Student: The target is the CRISPR-associated protein Cas2, from Roseobacteraceae: MALFSITYDLVAEKDYDRLTDRLKELDTVKVQLSHWLLSADNSTIEVKDHLAGYIDEDDKLMVIEFSKKPAFTKAFQGTNNWLSRFF

The starting binder is a nanobody: QVQLQESGGGLVQAGDSLRLSCTTSGSISSIKAVGWFRQAPGEEREFGASIFSDGFKIYADSVKGRFTISRDNAKNTVYLQMNSLKAEDTAVYYCAATNTNKVFLVEDYDYWGQGTQVTVSS

A model of the two together, with the target as the first chain:
């Protein structure tokens, strides 16, 4: 079991339902407009490769594994509840 | 078409481990994911775990931390390693394959094995 920070930059105002629909199917929480946290039993590379299949070639995606409770000023509702399952 | 063959089921005691195998054959190049489902007596078939062709793995909450799915591409075999088995893990275990990225529902899978019985006694 590992925790990942997932951030992306989408080209233009395109609707990226493919990526967000996949993220909603996984154990995730949306914490900012283009930033999700994920719990998965996969490597960082496996997470990146899987999610890359749901974006266009011009889009940017970064996946960072973390083990310490993140600190933030504000996040979408549900973030603290989701984090409490692991910290 | 695709054929799936489960093996490795049996009778074990609570706390034991067991490894199930699912060998795939036929037109397997189009397979996007292989998953394991289980069906306890009187219950519906439920999702356990899946592994995508890219290696990404998904687990049901009920088995996270105890079960591990893996693949040996040289043998066209997907494994389910089941550790710390409990009586509630008693079920028929089915492997299944899909050509899509949808893996959670029975309806998402096009090809099924015959199932292998796992019985966990206390």
């Amino acid at each position: 079991m590992a925790l990942f920070s997932i951030t992306y930059d989408l080209v233009a105002e395109k609707d990226y339902d493919r990526l967000t629909d996949r993220l909603k199917e996984l154990d995730t929480v949306k914490v900012q407009l283009s930033h999700w946290l994920l719990s998965a039993d996969n490597s960082t590379i496996e997470v990146k490769d899987h999610l890359a299949g749901y974006i266009d070639e011009d889009d940017k995606l970064m996946v960072i594994e973390f083990s310490k409770k993140p600190a933030f000023t504000k996040a979408f509702q549900g973030t603290n509840n989701w984090l409490s399952r692991f910290f | 078409q695709v054929q799936l063959q489960e093996s490795g089921g049996g009778l074990v005691q609570a706390g034991d481990s067991l490894r199930l195998s699912c060998t795939t054959s036929g037109s397997i190049s189009s397979i996007k994911a292989v998953g394991w489902f289980r069906q306890a007596p009187g219950e519906e078939r439920e999702f356990g775990a899946s592994i995508f062709s890219d290696g990404f793995k998904i687990y049901a909450d009920s088995v996270k931390g105890r079960f591990t799915i893996s693949r040996d591409n040289a043998k066209n075999t997907v494994y389910l390693q089941m550790n710390s088995l409990k009586a509630e893990d008693t079920a028929v275990y089915y492997c299944a394959a899909t050509n899509t990225n949808k893996v959670f529902l029975v309806e998402d899978y096009d090809y099924w094995g015959q199932g292998t019985q796992v019985t966990v006694s206390s």

How does it sit?

Tutor: All structures and binding effects here are computed predictions, not experimental measurements. Numbering runs sequentially along each chain, with no antibody scheme.

The binder's CDR2 loop supplies most contacts. Phe56 lies against the target's Leu26, Asn42, Val47 and His50. Phe52 and Asp54 also meet that histidine, and Ile58 that leucine. Lys57 forms a salt bridge with target Glu46, and Tyr59 rests on target Asp41. From CDR3, Asn101 hydrogen-bonds to target Arg22 and Tyr54, while Phe104 touches target Glu25. Framework Lys64 pairs with target Asp27.

Student: What happens with asparagine in place of the binder's Lys57 and histidine in place of Tyr59?

Tutor: Predicted affinity is far lower, so the starting design remains the current lead. Asparagine lacks the charge that pairs with target Glu46, which may matter, but the mutant has no reliable pose from which to read contacts.

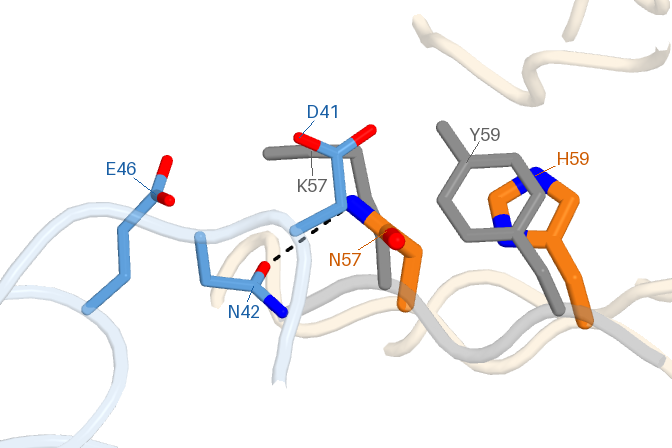
Asn57 and His59 near target Asp41, Asn42 and Glu46, with old side chains gray, new ones orange and target residues blue. Here and below, any dashes link polar atoms that lie close in one sampled model; the text follows the consensus of the predictions, so the two can differ.

Student: And methionine in place of Phe56?

Tutor: It outperforms the start in silico and becomes the current lead. Methionine keeps the contacts with target Leu26, Val47 and His50, and its flexible, nonpolar chain may fit there more easily than a rigid ring. Nearby, the binder's Gly55 gains a backbone hydrogen bond to target Asn42, and Lys57 switches its salt bridge from target Glu46 to Asp41.

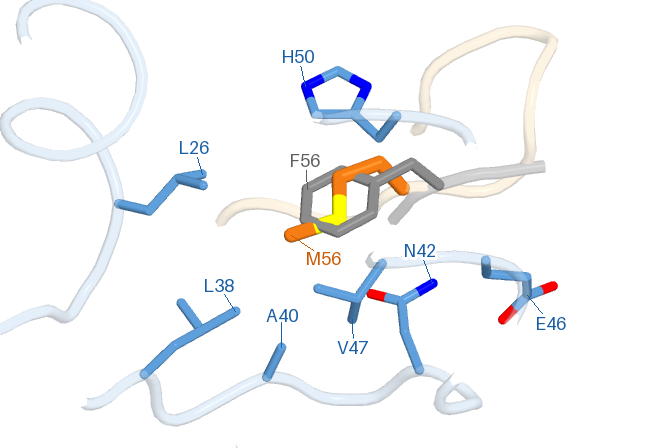
Methionine in place of Phe56, among target Leu26, Val47 and His50.

Student: What about tyrosine in place of Phe52 and serine in place of Gly55?

Tutor: That mutant comes out far behind in the prediction. In the current lead, Phe52 touches target Arg22 and His50, where an added hydroxyl might be awkward. The new pose is uncertain, however, and either substitution could be responsible.

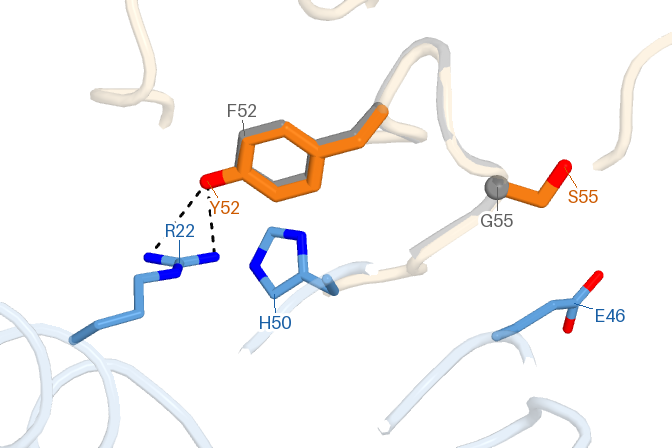
The Tyr52 and Ser55 substitutions beside target Arg22, Glu46 and His50.

Student: Isoleucine in place of Gly55, with valine in place of Asn101?

Tutor: It is predicted to bind much worse. The original residues use their backbones to hydrogen-bond to target Asn42 and Arg22, respectively. Both replacements branch close to the backbone and could strain that geometry, though no dependable pose shows this.

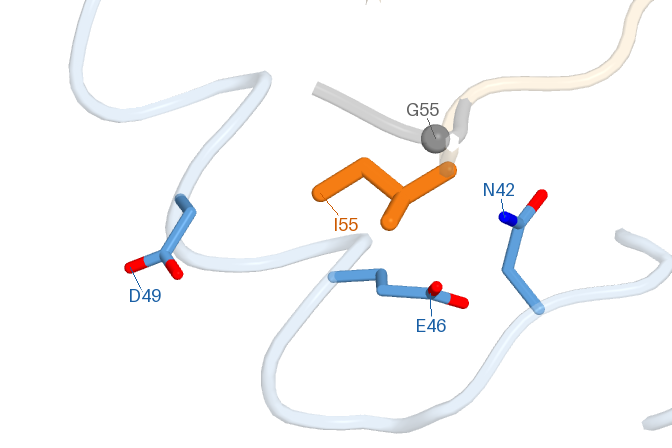
The Ile55 substitution, overlaid on the earlier pose near target Asn42, Glu46 and Asp49.

Student: Arginine in place of Met56 and leucine in place of Asn101?

Tutor: This is far inferior by the score, and its placement is unresolved. Arginine would bring a charge against the nonpolar target residues Leu26 and Val47. That is plausibly costly, although the leucine substitution may contribute.

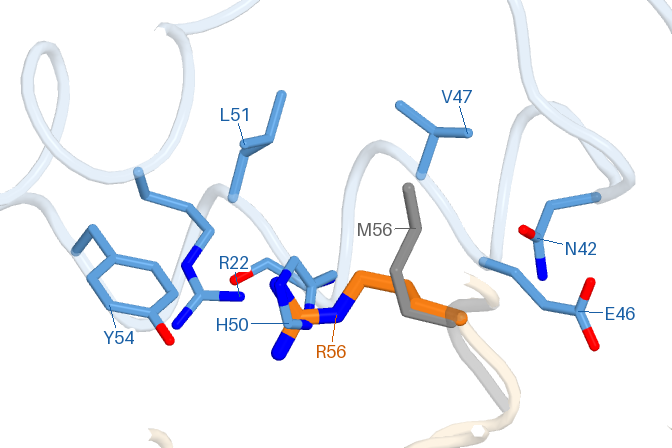
The Arg56 substitution, overlaid on the earlier pose near target Val47 and His50.

Student: Suppose tyrosine in place of Phe52 and serine in place of Gly55 come with phenylalanine in place of Tyr59 and glycine in place of Phe104?

Tutor: The mutant heavily underperforms in silico, with no trustworthy pose. The added substitutions fail to rescue the earlier pair. They remove a hydroxyl at 59, where the current lead hydrogen-bonds to target Asp41, and the ring that covers target Glu25.

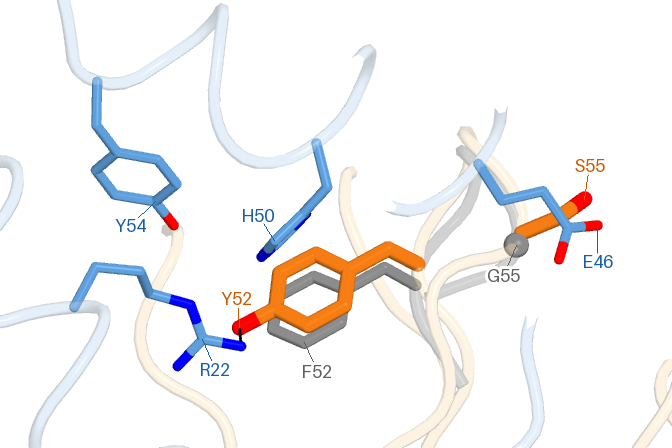
The Tyr52 and Ser55 substitutions with target Arg22, Glu46, His50 and Tyr54.

Student: How about histidine in place of Asp54, proline in place of Met56, leucine in place of Tyr59 and arginine in place of Asn101?

Tutor: Predicted affinity is much lower, and no clear arrangement emerges. Proline could distort CDR2, and the hydrogen bond from Asp54 to target His50 is at risk, but these effects cannot be separated.

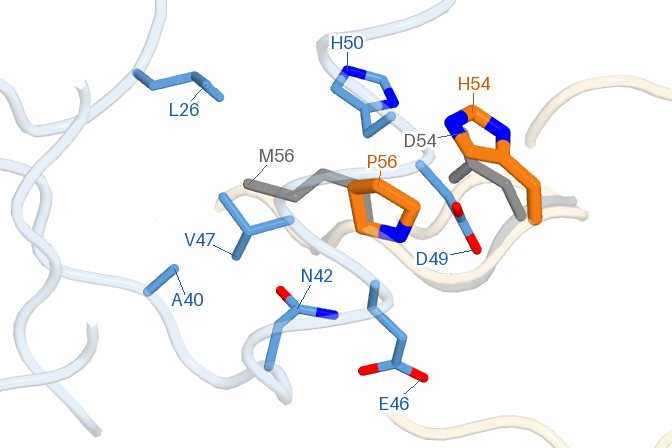
The Pro56 and His54 substitutions, overlaid on the earlier pose near target Leu26, Val47 and His50.

Student: Isoleucine in place of Met56 and asparagine in place of Lys57?

Tutor: It falls far behind in the prediction, leaving the pose in doubt. Asparagine cannot reproduce lysine's salt bridge to target Asp41. Isoleucine stays nonpolar, but its branched shape may fit less well than methionine's.

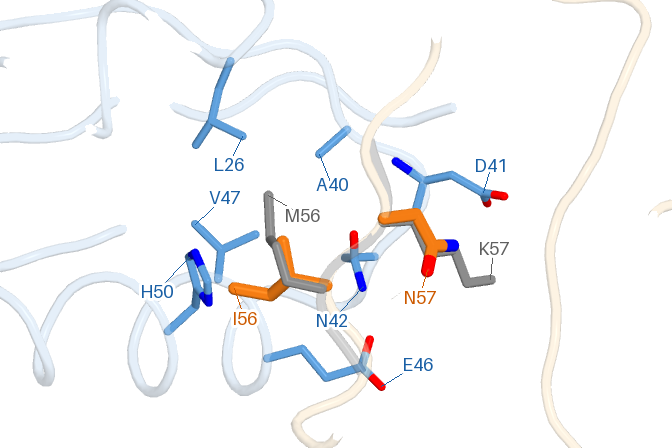
The Ile56 and Asn57 substitutions, overlaid on the earlier pose near target Asp41, Asn42 and Val47.

Student: What does histidine in place of Met56 do alone?

Tutor: It is predicted to bind far worse. Its contacts are uncertain, but here one substitution accounts for the loss. A rigid, polar ring probably suits target Leu26 and Val47 poorly.

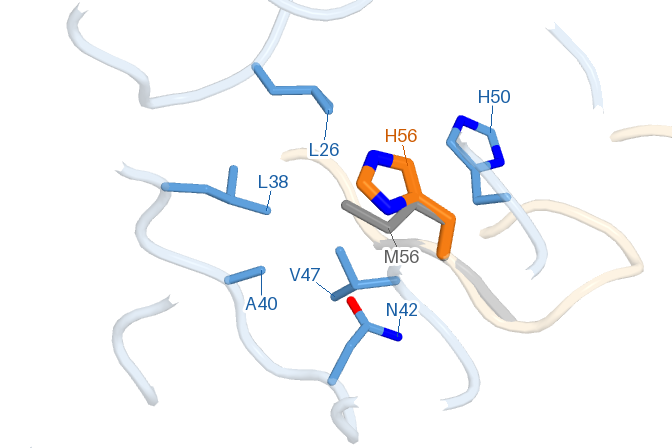
The His56 substitution, overlaid on the earlier pose near target Leu26, Val47 and His50.

Student: And serine in place of Met56, with isoleucine in place of Tyr59?

Tutor: That mutant is greatly inferior by the score and cannot be placed reliably. Small, polar serine would probably leave methionine's patch unfilled, while isoleucine cannot make tyrosine's hydrogen bond to target Asp41.

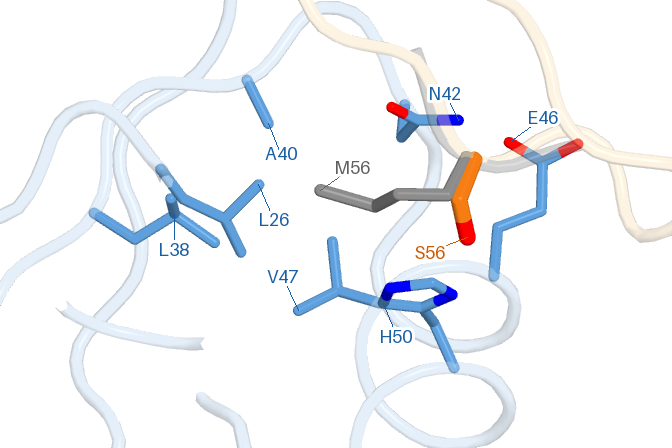
The Ser56 substitution, overlaid on the earlier pose near target Leu26, Val47 and His50.

Student: Asparagine in place of Asp54, arginine in place of Gly55, phenylalanine in place of Tyr59 and tyrosine in place of Asn101?

Tutor: It underperforms by a wide margin in silico. The partners of target His50, Asn42, Asp41 and Arg22 all change together, and without a credible pose the cause stays open.

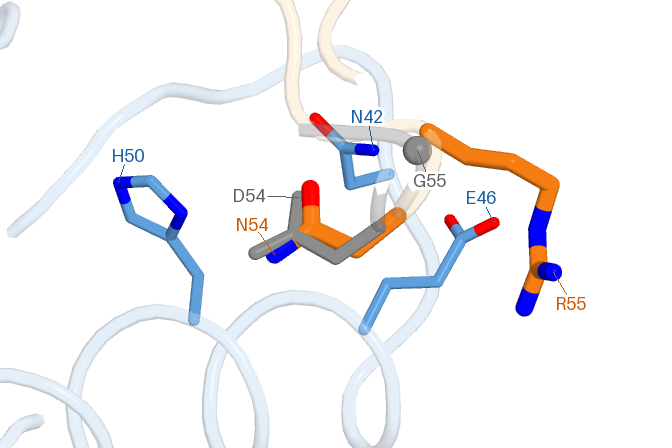
The Asn54 and Arg55 substitutions, overlaid on the earlier pose near target Asn42, Glu46 and His50.

Student: What of asparagine in place of Phe52, leucine in place of Lys57, tryptophan in place of Tyr59 and arginine in place of Asn101?

Tutor: Predicted affinity is far lower, with no settled pose. Losing the ring against target His50 and the charge beside target Asp41 could both hurt, as could bringing arginine near target Arg22.

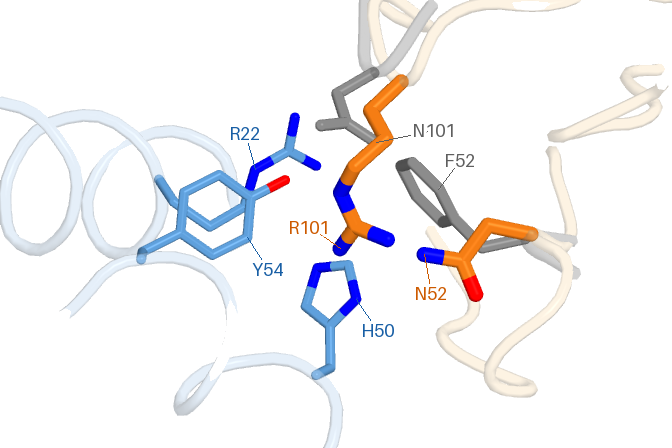
The Arg101 and Asn52 substitutions, overlaid on the earlier pose near target Arg22, His50 and Tyr54.

Student: Tyrosine in place of Gly55 and glutamate in place of Asn101?

Tutor: This mutant comes out ahead in the prediction, and both substitutions join Met56 in the current lead. The backbone hydrogen bonds to target Asn42 and Arg22 survive, while Tyr55 adds packing against target Glu46, and Glu101 against target Tyr54. Either addition may supply the gain. Evidently position 55 need not be glycine.

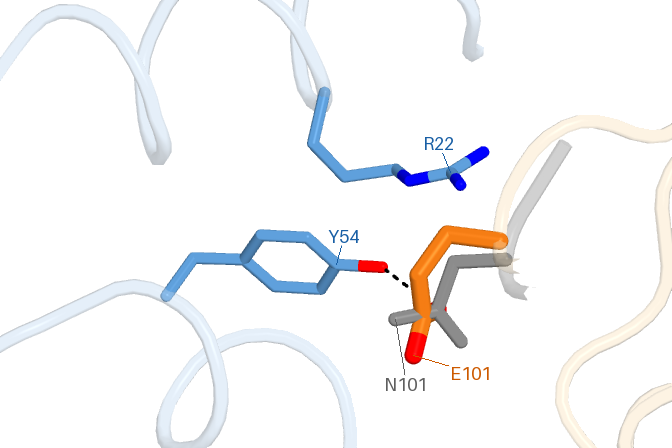
Glutamate in place of Asn101, beside target Arg22 and Tyr54.

Student: Asparagine in place of Lys32 and phenylalanine in place of Met56?

Tutor: It is predicted to bind much worse. Phenylalanine touches the same patch as methionine, plus target Asn42. The binder's Tyr55 gains contacts with target Asp49 and His50 but loses its bond to Asn42, and the binder's Asp54 lets go of that histidine. The ring may be displacing the loop. Position 32 has no steady target contact either way, though an indirect effect is possible.

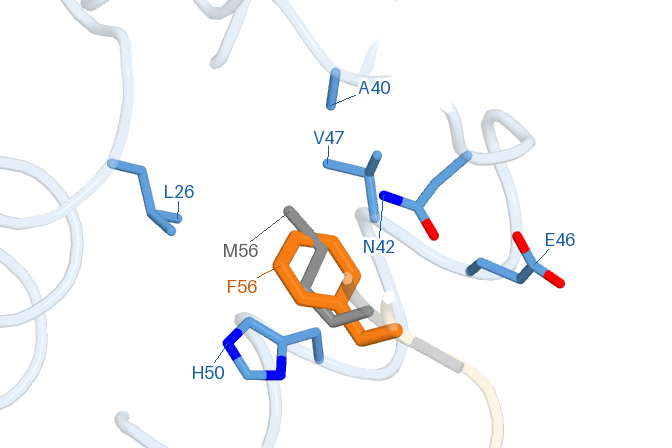
Phenylalanine in place of Met56, among target Leu26, Asn42, Val47 and His50.

Student: How about phenylalanine in place of both Ile58 and Tyr59, tyrosine in place of Phe104 and alanine in place of Leu105?

Tutor: It is superior by the score and becomes the current lead. Phe58 keeps target Leu26 and also reaches Arg22, while Tyr104 adds a hydrogen bond to the backbone of target Glu25. Phe59 still rests on target Asp41 but gives up its hydrogen bond, and Met56 now touches target Asn42. Position 105 makes no lasting contact before or after. The additions plausibly outweigh the lost bond, but no single substitution can take the credit.

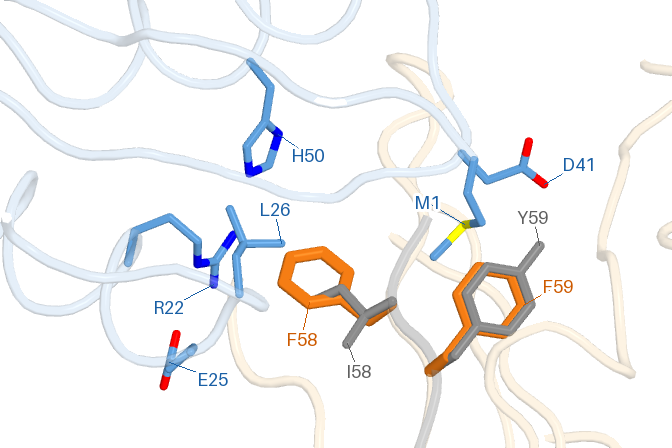
The Phe58 and Phe59 substitutions near target Arg22, Leu26 and Asp41.

Student: Tyrosine in place of Phe58 and aspartate in place of Glu101?

Tutor: Predicted affinity is lower, so neither is kept. Tyr58 adds hydrogen bonds to target Arg22 and His50, and Asp101 adds one to target Tyr54, so the contacts do not explain the decline. Perhaps taking these polar groups out of water costs more than the bonds repay.

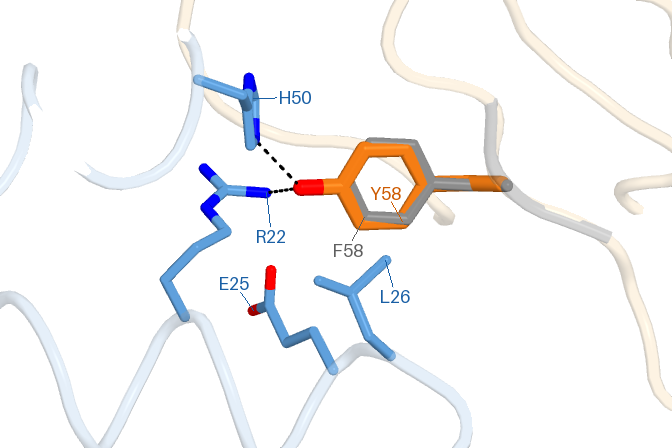
Tyrosine in place of Phe58, among target Arg22, Glu25, Leu26 and His50.

Student: Leucine in place of Asp54, isoleucine in place of Met56, proline in place of Phe58 and arginine in place of Tyr104?

Tutor: The mutant ends up far behind in the prediction, and its contacts are unclear. It may suffer from losing the aspartate that bonds to target His50, or the rings against target Leu26 and Glu25.

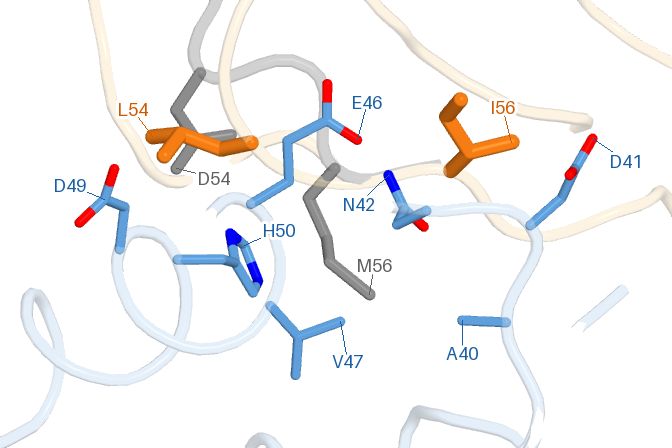
The Ile56 and Leu54 substitutions near target Asn42, Val47 and His50.

Student: And leucine in place of Phe52, serine in place of Asp54, phenylalanine in place of Lys57 and tyrosine in place of Phe58?

Tutor: It sharply underperforms in silico, without a convincing pose. Changing the partners of target His50 while removing the charge that pairs with target Asp41 is a plausible cause.

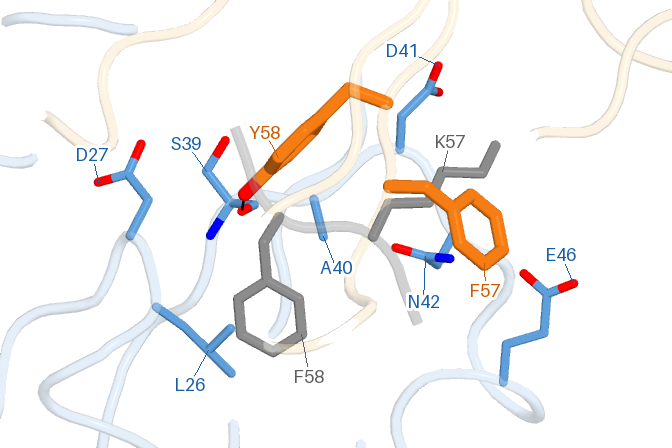
The Phe57 and Tyr58 substitutions near target Leu26, Asp41 and Asn42.

Student: Which design is best overall?

Tutor: The current lead, carrying Tyr55, Met56, Phe58, Phe59, Glu101, Tyr104 and Ala105. It is predicted to bind far better than the start, with a confidently modelled interface. Its sequence is: QVQLQESGGGLVQAGDSLRLSCTTSGSISSIKAVGWFRQAPGEEREFGASIFSDYMKFFADSVKGRFTISRDNAKNTVYLQMNSLKAEDTAVYYCAATNTEKVYAVEDYDYWGQGTQVTVSS

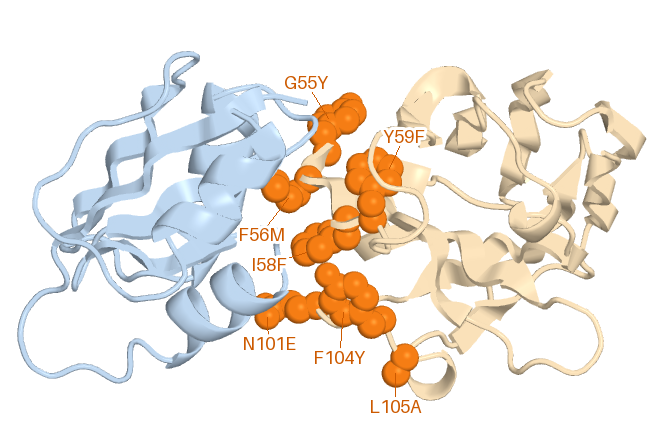
The final complex, with the target pale blue, the binder pale orange and side chains that differ from the start as orange spheres.

Student: So what does this target want from a binder?

Tutor: The predictions favor an interface carried by CDR2. The clearest preference is for flexible, nonpolar methionine at 56, against target Leu26, Val47 and His50. Around it, they favor aromatic rings at 52, 55, 58 and 59, aspartate at 54 for target His50, and lysine at 57 for target Asp41, with backbone bonds to target Asn42 intact. Support comes from Glu101 against target Arg22 and Tyr54, Tyr104 against target Glu25, and Lys64 against target Asp27. These preferences are less certain, since the substitutions come in groups and Lys64 is never varied.

The predictions argue against histidine or phenylalanine at 56, and every mutant replacing Phe52, Asp54 or Lys57 falls far behind, though always with other changes. They also give no reason to chase hydrogen bonds for their own sake: closer packing that preserves the loop's backbone bonds appears to serve better.